# Swapping antibody side chains against a Pseudomonas DUF6566 protein

The binder, an antibody Fv, covered a stretch of β-sheet, the adjoining loops and part of a helix on a DUF6566 domain-containing protein from Pseudomonas. That surface mixed small and aromatic side chains with charges of both signs.

Target: MRSRSEQHTVMDDYKGYDIAVRITGPTDKDAGKGFTATISISKNGEEVFPTFKESDTSHRTDDEAVQAGITIARQEIDKLD

Starting Fv: VH: QVKLQQSGAEFVKAGASVKLSCKTSGYTFTVLSMHWVKQSPGQGLEWIGEIYVRTLKINYNQKFKGKATLTVDKSSSTAYMHLNSLTSEDSAVYYCTSKHGFDESWGQGTTVTVSS VL: DIELTQSPLSLPVSLGDQASISCTSSQSVLYRNYGSDLHWYLQKPGQSPKLLIYTVDNLESGVPDRFSGSGSGTDFTLKISRVEAADLGIYFCSQRTKTSTTFGGGTKLEIK

Predicted complex (target, then binder):
């Protein structure tokens, strides 16, 4: 069974937290859907938040979605201090 | 790829206890939680609880506190669930599942049959 | 505690039909201002559940695009545009909080 969207995960570490950002790209459409980011944040092998994503937001490129996801994750981590 | 292999079917009398196992293989990463799920005949899924493999922290569904005890043996990469004081309401298929990042795997299920 | 209510409990179809399955949460599932942590699983006869859709509307790898998810707040829907034999089984919605997971009661998709 073939996936209709490209998906990959980018890892980051920030202030002792592990960040994972899953990028979901457009299906067979070109720029109609865009790229979305789903974020997972953990520390010491334990989940800090439930997995979440940007509401009603998509990006034109993979790189933009990656950067947005990492930025959001780091901002949420900063709020935990 | 994580693969989960669960122990075989259990046929036990009411009042007894059972210990189910779930052996993991196939990955090395920093975050791993093991979950247990009950599926009664003709019914939906009930989450029993989870154990974080690295820290051994456990979160239980309150309904199963006192009934289920979750443990992990890191040296054998095996998660266990102990169910005590079995009744006919405990007859079900029990699944283990693993989560790491965005990936999850499910074991094949273990059937527990409790006779009066 | 979150309760998830699915409807219908049984959905008889012919192959090629469109199918629509509902999941209603007893509380809003928005985590802060972010998208919901609501998922859909399919359990085919004799098999373990498999993740189909994560975070409302994202297809898991390998899931065909005839499946779609939608919804917000408390009301969520899974749709299949053209049912195939491989789609038969029981569909569950699921939601996770920081410390717990809840499943819906299931919807059996079966041939008329």
């Amino acid at each position: 069974m073939r996936s209709r969207s490209e998906q990959h995960t980018v890892m980051d570490d920030y202030k002792g937290y592990d960040i994972a950002v899953r990028i979901t790209g457009p299906t067979d459409k070109d720029a109609g859907k865009g790229f979305t980011a789903t974020i997972s944040i953990s520390k010491n092998g334990e989940e800090v938040f439930p997995t979440f994503k940007e509401s009603d937001t998509s990006h034109r490129t993979d790189d933009e979605a990656v950067q947005a996801g990492i930025t959001i994750a780091r901002q949420e981590i900063d709020k935990l201090d | 790829q994580v693969k989960l292999q669960q122990s075989g079917a259990e046929f036990v009398k009411a009042g007894a206890s059972v210990k189910l196992s779930c052996k993991t293989s196939g990955y090395t990463f920093t975050v791993l939680s093991m979950h247990w799920v009950k599926q009664s005949p003709g019914q939906g899924l009930e989450w029993i609880g989870e154990i974080y493999v690295r820290t051994l922290k456990i979160n239980y569904n309150q309904k199963f506190k006192g009934k289920a005890t979750l443990t992990v043996d890191k040296s054998s990469s095996t998660a266990y669930m102990h169910l005590n004081s079995l009744t006919s309401e405990d007859s079900a298929v029990y699944y283990c599942t693993s989560k790491h990042g965005f990936d999850e795997s499910w074991g094949q299920g273990t059937t527990v049959t409790v006779s009066s | 505690d979150i309760e998830l209510t699915q409807s219908p409990l049984s959905l008889p179809v012919s192959l090629g039909d469109q199918a629509s399955i509902s999941c209603t949460s007893s509380q809003s599932v928005l985590y802060r201002n972010y998208g919901s942590d609501l998922h859909w699983y399919l359990q085919k006869p004799g098999q373990s559940p498999k993740l189909l859709i994560y975070t409302v509307d994202n297809l898991e790898s390998g899931v065909p695009d005839r499946f779609s998810g939608s919804g917000s707040g408390t009301d969520f829907t899974l749709k299949i545009s053209r049912v195939e034999a491989a789609d038969l089984g029981i569909y569950f919605c699921s939601q996770r909080t920081k410390t717990s997971t809840t499943f819906g009661g299931g919807t059996k998709l079966e041939i008329k």

All structures were computer models, and the binding effects were predicted from their interfaces, never measured. Binder residues carry a VH or VL label and are numbered sequentially along each chain; unlabelled residues are the target's. Each mutant was built on, and compared with, the incumbent, meaning the best design up to that point.

## 1. VL Asp57→Gln

VL Asp57, in CDR-L2, formed a salt bridge with Lys53. Introduced into the starting design, the swap produced a predicted loss in binding and was dropped. The glutamine only grazed Lys53. An amide can hydrogen-bond but cannot balance a lysine's charge, which probably explained the cost.

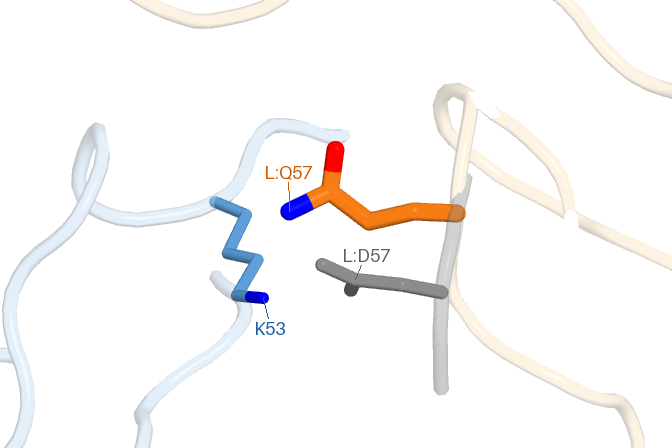
VL Asp57→Gln beside Lys53, with the old side chain gray, the new one orange and target residues blue. Here and below, any dashes link polar atoms that lie close in one sampled model; the description keeps to bonds found in a majority of the models.

## 2. VH Arg54→Leu

VH Arg54, in CDR-H2, rested against Asn44. Replacing it with leucine likely favored complex formation, and this mutant became the incumbent.

The leucine itself just brushed Gly45, while VH Leu32 gained packing on Gly45 and VL Arg32 on Lys79. Losing the bulky guanidinium group may have let the loops settle, though the contacts offered no clear explanation.

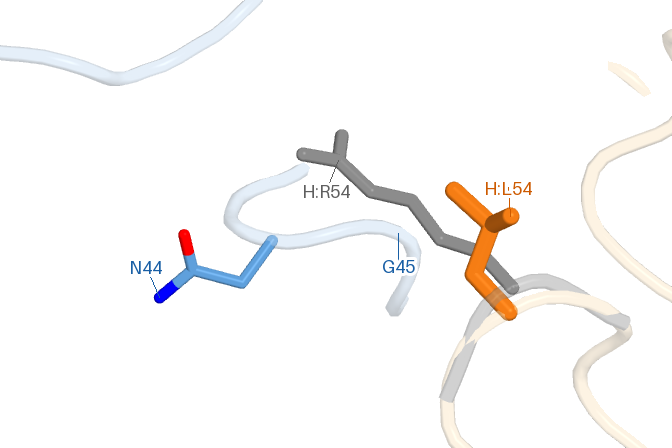
VH Arg54→Leu with Asn44 and Gly45.

## 3. VL Asn33→Leu/VL Thr97→Ile

VL Asn33, in CDR-L1, made a backbone hydrogen bond to Ser55, and VL Thr97, in CDR-L3, lay at the fringe of Pro50. With both swaps in place, the binder was predicted to underperform the incumbent by a wide margin, so neither was kept.

Both new residues retained the old contacts, and VL Tyr54 gained packing on Thr38, but VL Gly35 lost its bond to Ser55 and VL Arg32 left Lys79. CDR-L1 may have shifted, although such small changes hardly explained so large a drop, and neither swap could be singled out.

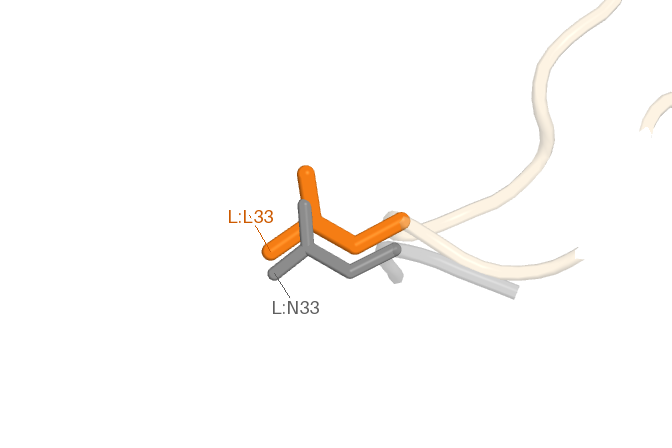
VL Asn33→Leu, with no target residue near enough to be drawn.

## 4. VL Asp57→Gln

The aspartate paired with Lys53 was swapped again, now alongside VH Leu54. The result was a predicted affinity loss, and the aspartate stayed. This time the glutamine lay against Lys53, but the salt bridge was gone, as was VL Thr55's backbone hydrogen bond to that lysine. Contact alone apparently could not replace the charge.

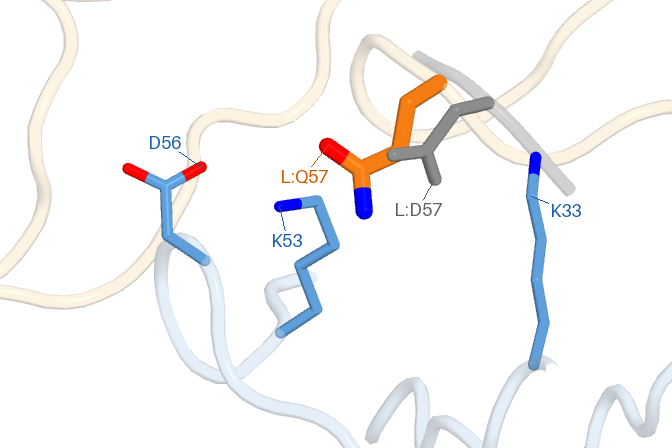
VL Asp57→Gln with Lys33, Lys53 and Asp56.

## 5. VL Gly35→Lys/VL Leu59→Thr

VL Gly35, in CDR-L1, hydrogen-bonded through its backbone to Lys53 and Ser55, while VL Leu59, in CDR-L2, skimmed Gln7 and Thr27. Introduced into the incumbent, the pair produced a computed loss in binding and was discarded.

The lysine kept the backbone bond to Lys53 and leaned on Lys53 and Ser55, and the threonine made a backbone bond to Gln7. However, the VL Arg32 salt bridge to Glu76, VL Tyr31 packing on Phe52 and the VL Thr55 bond to Lys53 all disappeared, and VL Asp37 came close to the like-charged Glu47. A positive charge beside Lys53 was a plausible culprit, but it was not tested alone.

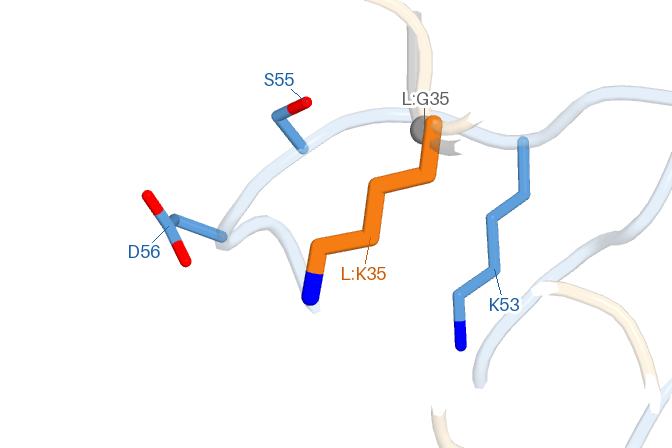
VL Gly35→Lys with Lys53, Ser55 and Asp56.

## 6. VH Leu32→Asp/VL Glu60→Val

VH Leu32, in CDR-H1, lay against Ser42, Gly45, Glu46 and Glu47, and VL Glu60, in CDR-L2, formed a salt bridge with Arg22. Together, the swaps likely disfavored complex formation, and the incumbent stood.

The aspartate was left grazing Gly45 and the valine grazing Gln7. Arg22 lost both its salt bridge and a hydrogen bond from VL Tyr54. Either swap could have hurt, since one put an acid by an acidic loop and the other removed an arginine's charge partner.

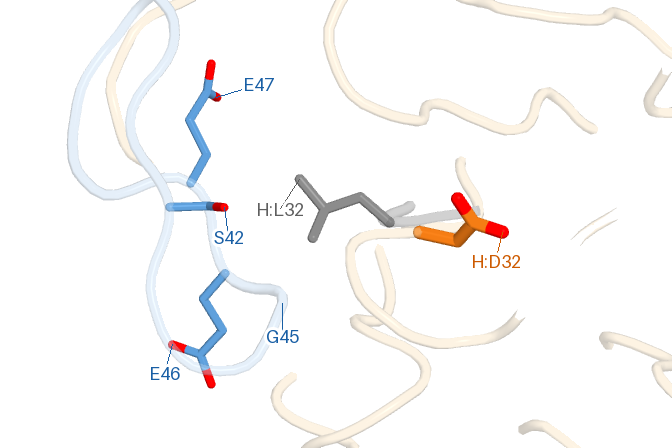
VH Leu32→Asp with Ser42, Gly45, Glu46 and Glu47.

## 7. VH Phe102→Glu/VL Tyr34→Ser

VH Phe102, in CDR-H3, sat on the sheet among Thr9, Ala20, Val21, Arg22, Thr38, Ile39, Ser40 and Thr51. VL Tyr34, in CDR-L1, touched Phe52, Lys53, Ile72 and Glu76, hydrogen-bonding to the last. With both replaced, the binder appeared in the prediction to fall far below the incumbent, and the mutant was rejected.

The model could not place it reliably, so no new contacts could be read. Stripping out two well-packed rings presumably removed key anchors, though their shares of the damage were unknown.

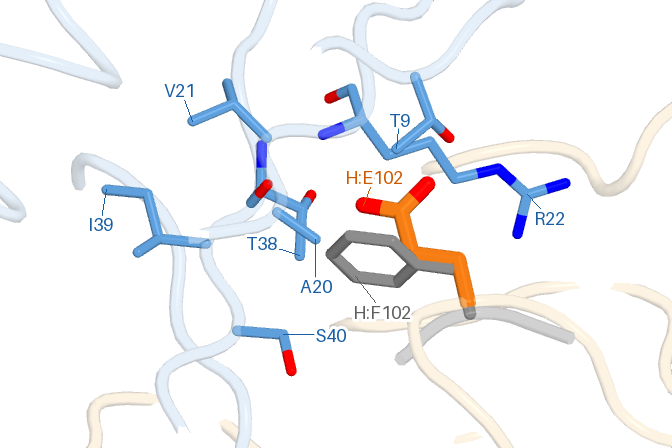
VH Phe102→Glu, laid onto the earlier design's pose, with Thr9, Ala20, Val21, Arg22, Thr38, Ile39 and Ser40.

## 8. VH Gly101→Phe

VH Gly101, in CDR-H3, made only glancing contact with Ser40. The phenylalanine mutant gave a predicted affinity gain and took over as the incumbent.

The new ring spread across Met11, Asp18, Ala20, Ser40 and Ser42, next to the patch under VH Phe102. Short side chains such as alanine and serine leave room for a flat ring on a sheet. Covering that surface probably outweighed the packing lost between VH Tyr52 and Glu47 and between VL Arg32 and Lys79.

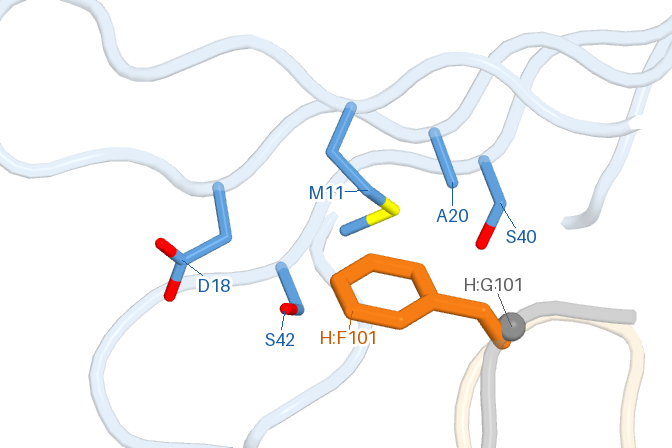
VH Gly101→Phe with Met11, Asp18, Ala20, Ser40 and Ser42.

## 9. VL Thr55→Glu

VL Thr55, in CDR-L2, touched Lys53 and made a backbone hydrogen bond to it. Introduced into the incumbent, glutamate produced essentially no net change in predicted binding and was not adopted. It kept the bond and extended to Thr38, Thr51 and Phe52, but formed no salt bridge. The cost of partly burying an unpaired acid may have offset the extra packing.

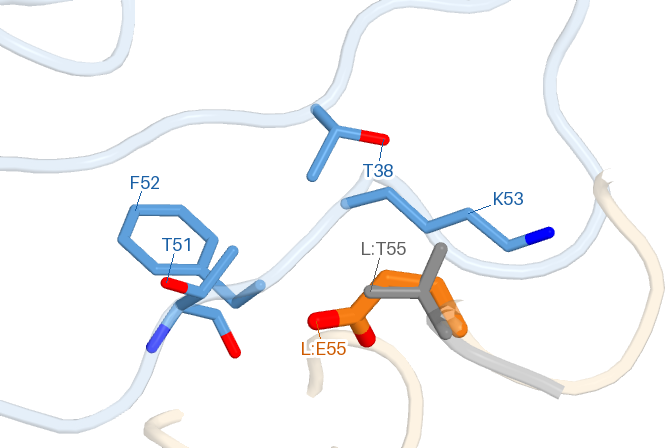
VL Thr55→Glu with Thr38, Thr51, Phe52 and Lys53.

## 10. VL Gly35→Asp/VL Asp37→Ser

In CDR-L1, VL Gly35 shared a backbone hydrogen bond with Lys53, and VL Asp37 rested on Pro50 and Thr51. The two swaps likely favored complex formation, and both passed into the new incumbent.

The aspartate kept the backbone bond, added a salt bridge to Lys53, and hydrogen-bonded to Ser55 through both backbone and side chain. The serine bonded backbone to backbone with Thr51. Nearby, VL Asn58 gained a hydrogen bond to Thr38, while VL Tyr54 lost one to Arg22. A richer polar network along Thr51 to Ser55 was the probable benefit, with credit belonging to the pair.

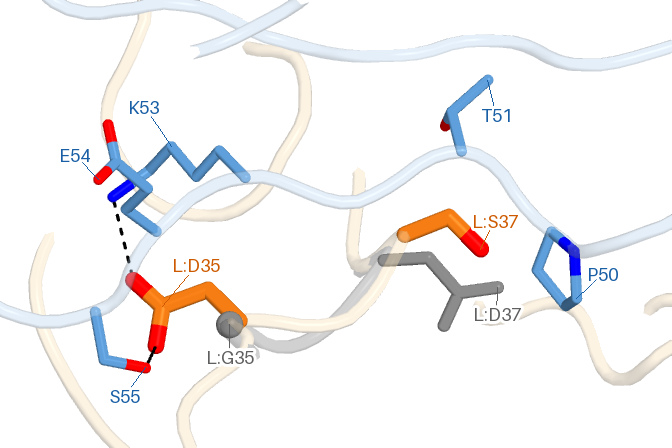
VL Gly35→Asp/VL Asp37→Ser with Pro50, Thr51, Lys53, Glu54 and Ser55.

## 11. VH Phe102→Val

VH Phe102 still covered its broad patch of sheet around Ala20, Arg22 and Thr38. With valine in place, the modelled binder appeared to underperform the incumbent, so the ring stayed.

Valine reached only Arg22, VH Phe101 came off Ser42, and Arg22 traded VL Glu60 for VH Asp103 as its salt-bridge partner. Being hydrophobic was apparently not enough, as the site seemed to need a ring's breadth.

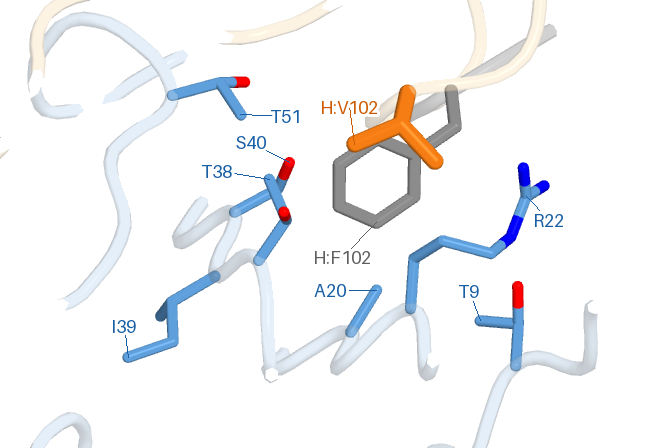
VH Phe102→Val with Thr9, Ala20, Arg22, Thr38, Ile39, Ser40 and Thr51.

## 12. VL Lys98→Val

VL Lys98, in CDR-L3, hovered at the edge of Val48 and Pro50. The valine mutant came out at roughly predicted parity and was set aside. It packed against both nonpolar residues, while VH Tyr52 moved from Glu47 to Gly45. The added contact was perhaps too peripheral to matter.

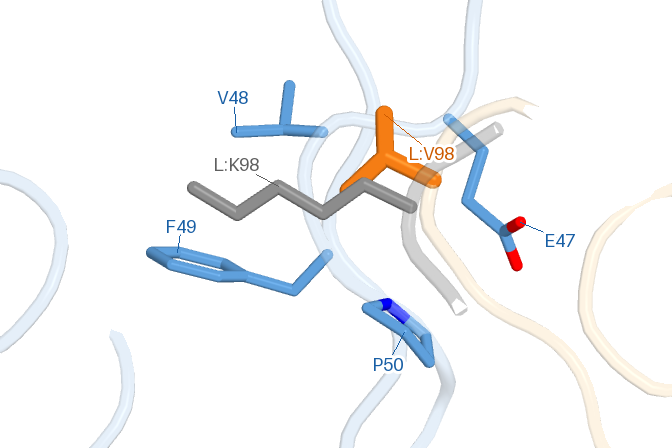
VL Lys98→Val with Glu47, Val48, Phe49 and Pro50.

## 13. VH Leu54→Lys/VL Asp35→Glu

VH Leu54 by now rested on Asn44, and VL Asp35 engaged Lys53 and Ser55. Introduced into the incumbent, the pair produced little net change in computed binding and was not kept.

The lysine hydrogen-bonded to Asn44. The glutamate preserved the packing and hydrogen bonds at Lys53 and Ser55 but lost the salt bridge. Unless the swaps offset each other, that bridge mattered less than the surrounding network.

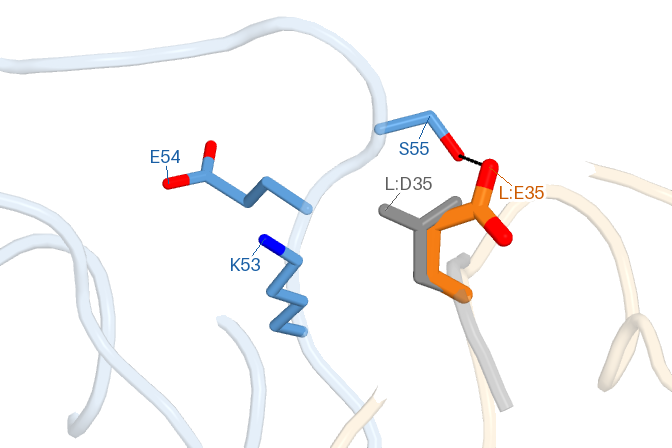
VL Asp35→Glu with Lys53, Glu54 and Ser55.

## 14. VH Leu54→Lys/VL Lys98→Val

VH Leu54 touched Asn44, and VL Lys98 lay just off Val48 and Pro50. Swapping both likely left complex formation about unaffected, and the incumbent remained. The lysine again bonded to Asn44, and the valine settled on Val48, Phe49 and Pro50. Despite further hydrogen bonds to the backbones of Glu47 and Thr51, more contacts brought no predicted advantage, possibly because they merely replaced interactions with water.

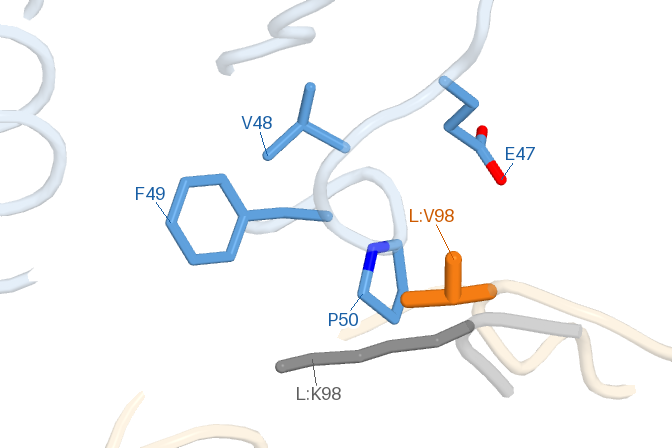
VL Lys98→Val with Glu47, Val48, Phe49 and Pro50.

## 15. VL Asn33→Gln/VL Ser61→Glu

VL Asn33 made its backbone bond to Ser55, and VL Ser61, in CDR-L2, brushed Gln7 and Arg22. With these swaps in place, the binder appeared in the model to roughly match the incumbent, which was retained. The glutamine kept the backbone bond, and the glutamate only grazed Gln7 without pairing with Arg22. A conservative change and a remote charge presumably altered little.

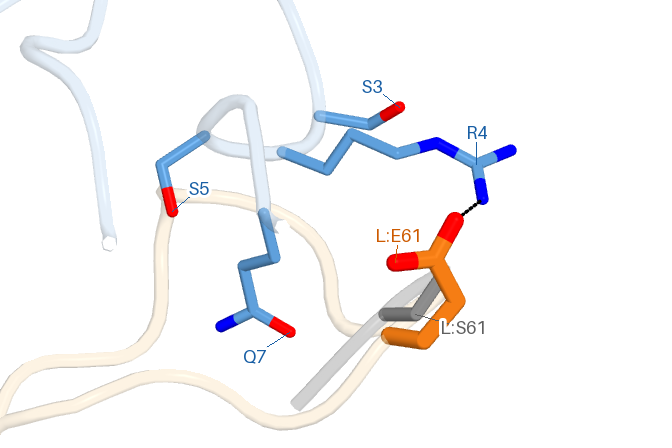
VL Ser61→Glu with Ser3, Arg4, Ser5 and Gln7.

## 16. VH Leu54→Lys

VH Leu54, lying against Asn44, was here swapped alone. The result was approximate parity in predicted affinity, so leucine stayed. Lysine kept the packing and added a hydrogen bond to Asn44. Its tolerance suggested that the original arginine's drawback lay in shape more than in positive charge.

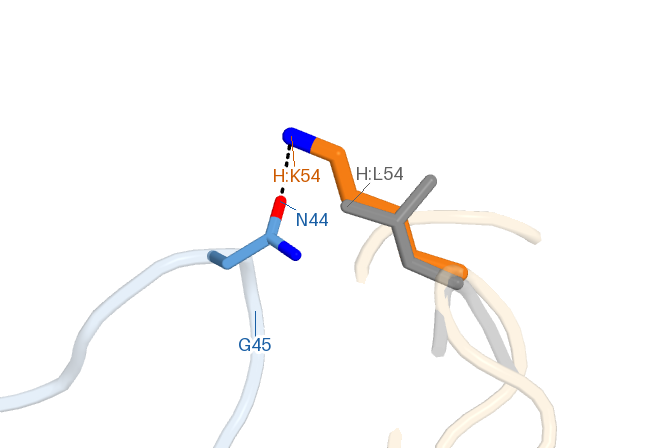
VH Leu54→Lys with Asn44 and Gly45.

## The final design and what this target wants

The best design was mutant 10, carrying VH Arg54→Leu/VH Gly101→Phe/VL Gly35→Asp/VL Asp37→Ser. It was predicted to bind far better than the start, with a confidently modelled interface.

Final Fv: VH: QVKLQQSGAEFVKAGASVKLSCKTSGYTFTVLSMHWVKQSPGQGLEWIGEIYVLTLKINYNQKFKGKATLTVDKSSSTAYMHLNSLTSEDSAVYYCTSKHFFDESWGQGTTVTVSS VL: DIELTQSPLSLPVSLGDQASISCTSSQSVLYRNYDSSLHWYLQKPGQSPKLLIYTVDNLESGVPDRFSGSGSGTDFTLKISRVEAADLGIYFCSQRTKTSTTFGGGTKLEIK

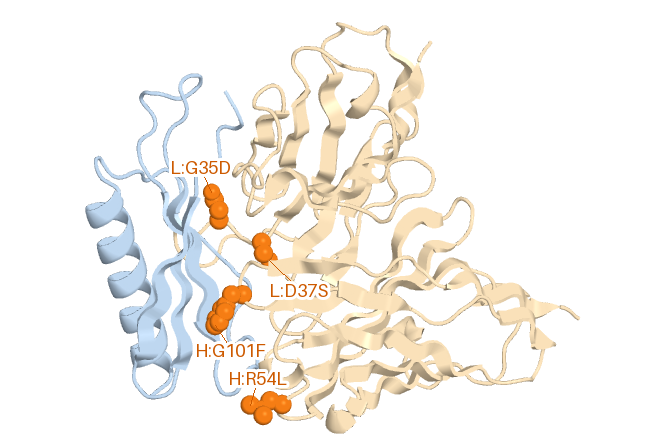
The final complex, with the target pale blue, the binder pale orange and side chains that differ from the start as orange spheres.

Above all, the predictions favored broad aromatic side chains at VH 101 and 102, covering the sheet around Ala20 and Ser40. They also favored an acid at VL 57 facing Lys53, and an acid at VL 35 together with serine at VL 37 along Thr51 to Ser55. VH 54 did equally well with leucine or lysine, while the swaps at VL 55 and 98 offered nothing extra.

VL Tyr34 against the helix, VL Glu60 on Arg22 and VH Leu32 by the acidic loop looked worth keeping, though each was changed only within a pair. The predictions argued against shrinking VH Phe102, neutralizing VL Asp57 or restoring arginine at VH 54. Less certainly, they disfavored a lysine beside Lys53, an acid beside Glu46 and Glu47, and hydrophobic swaps at VL 33 and 97 together.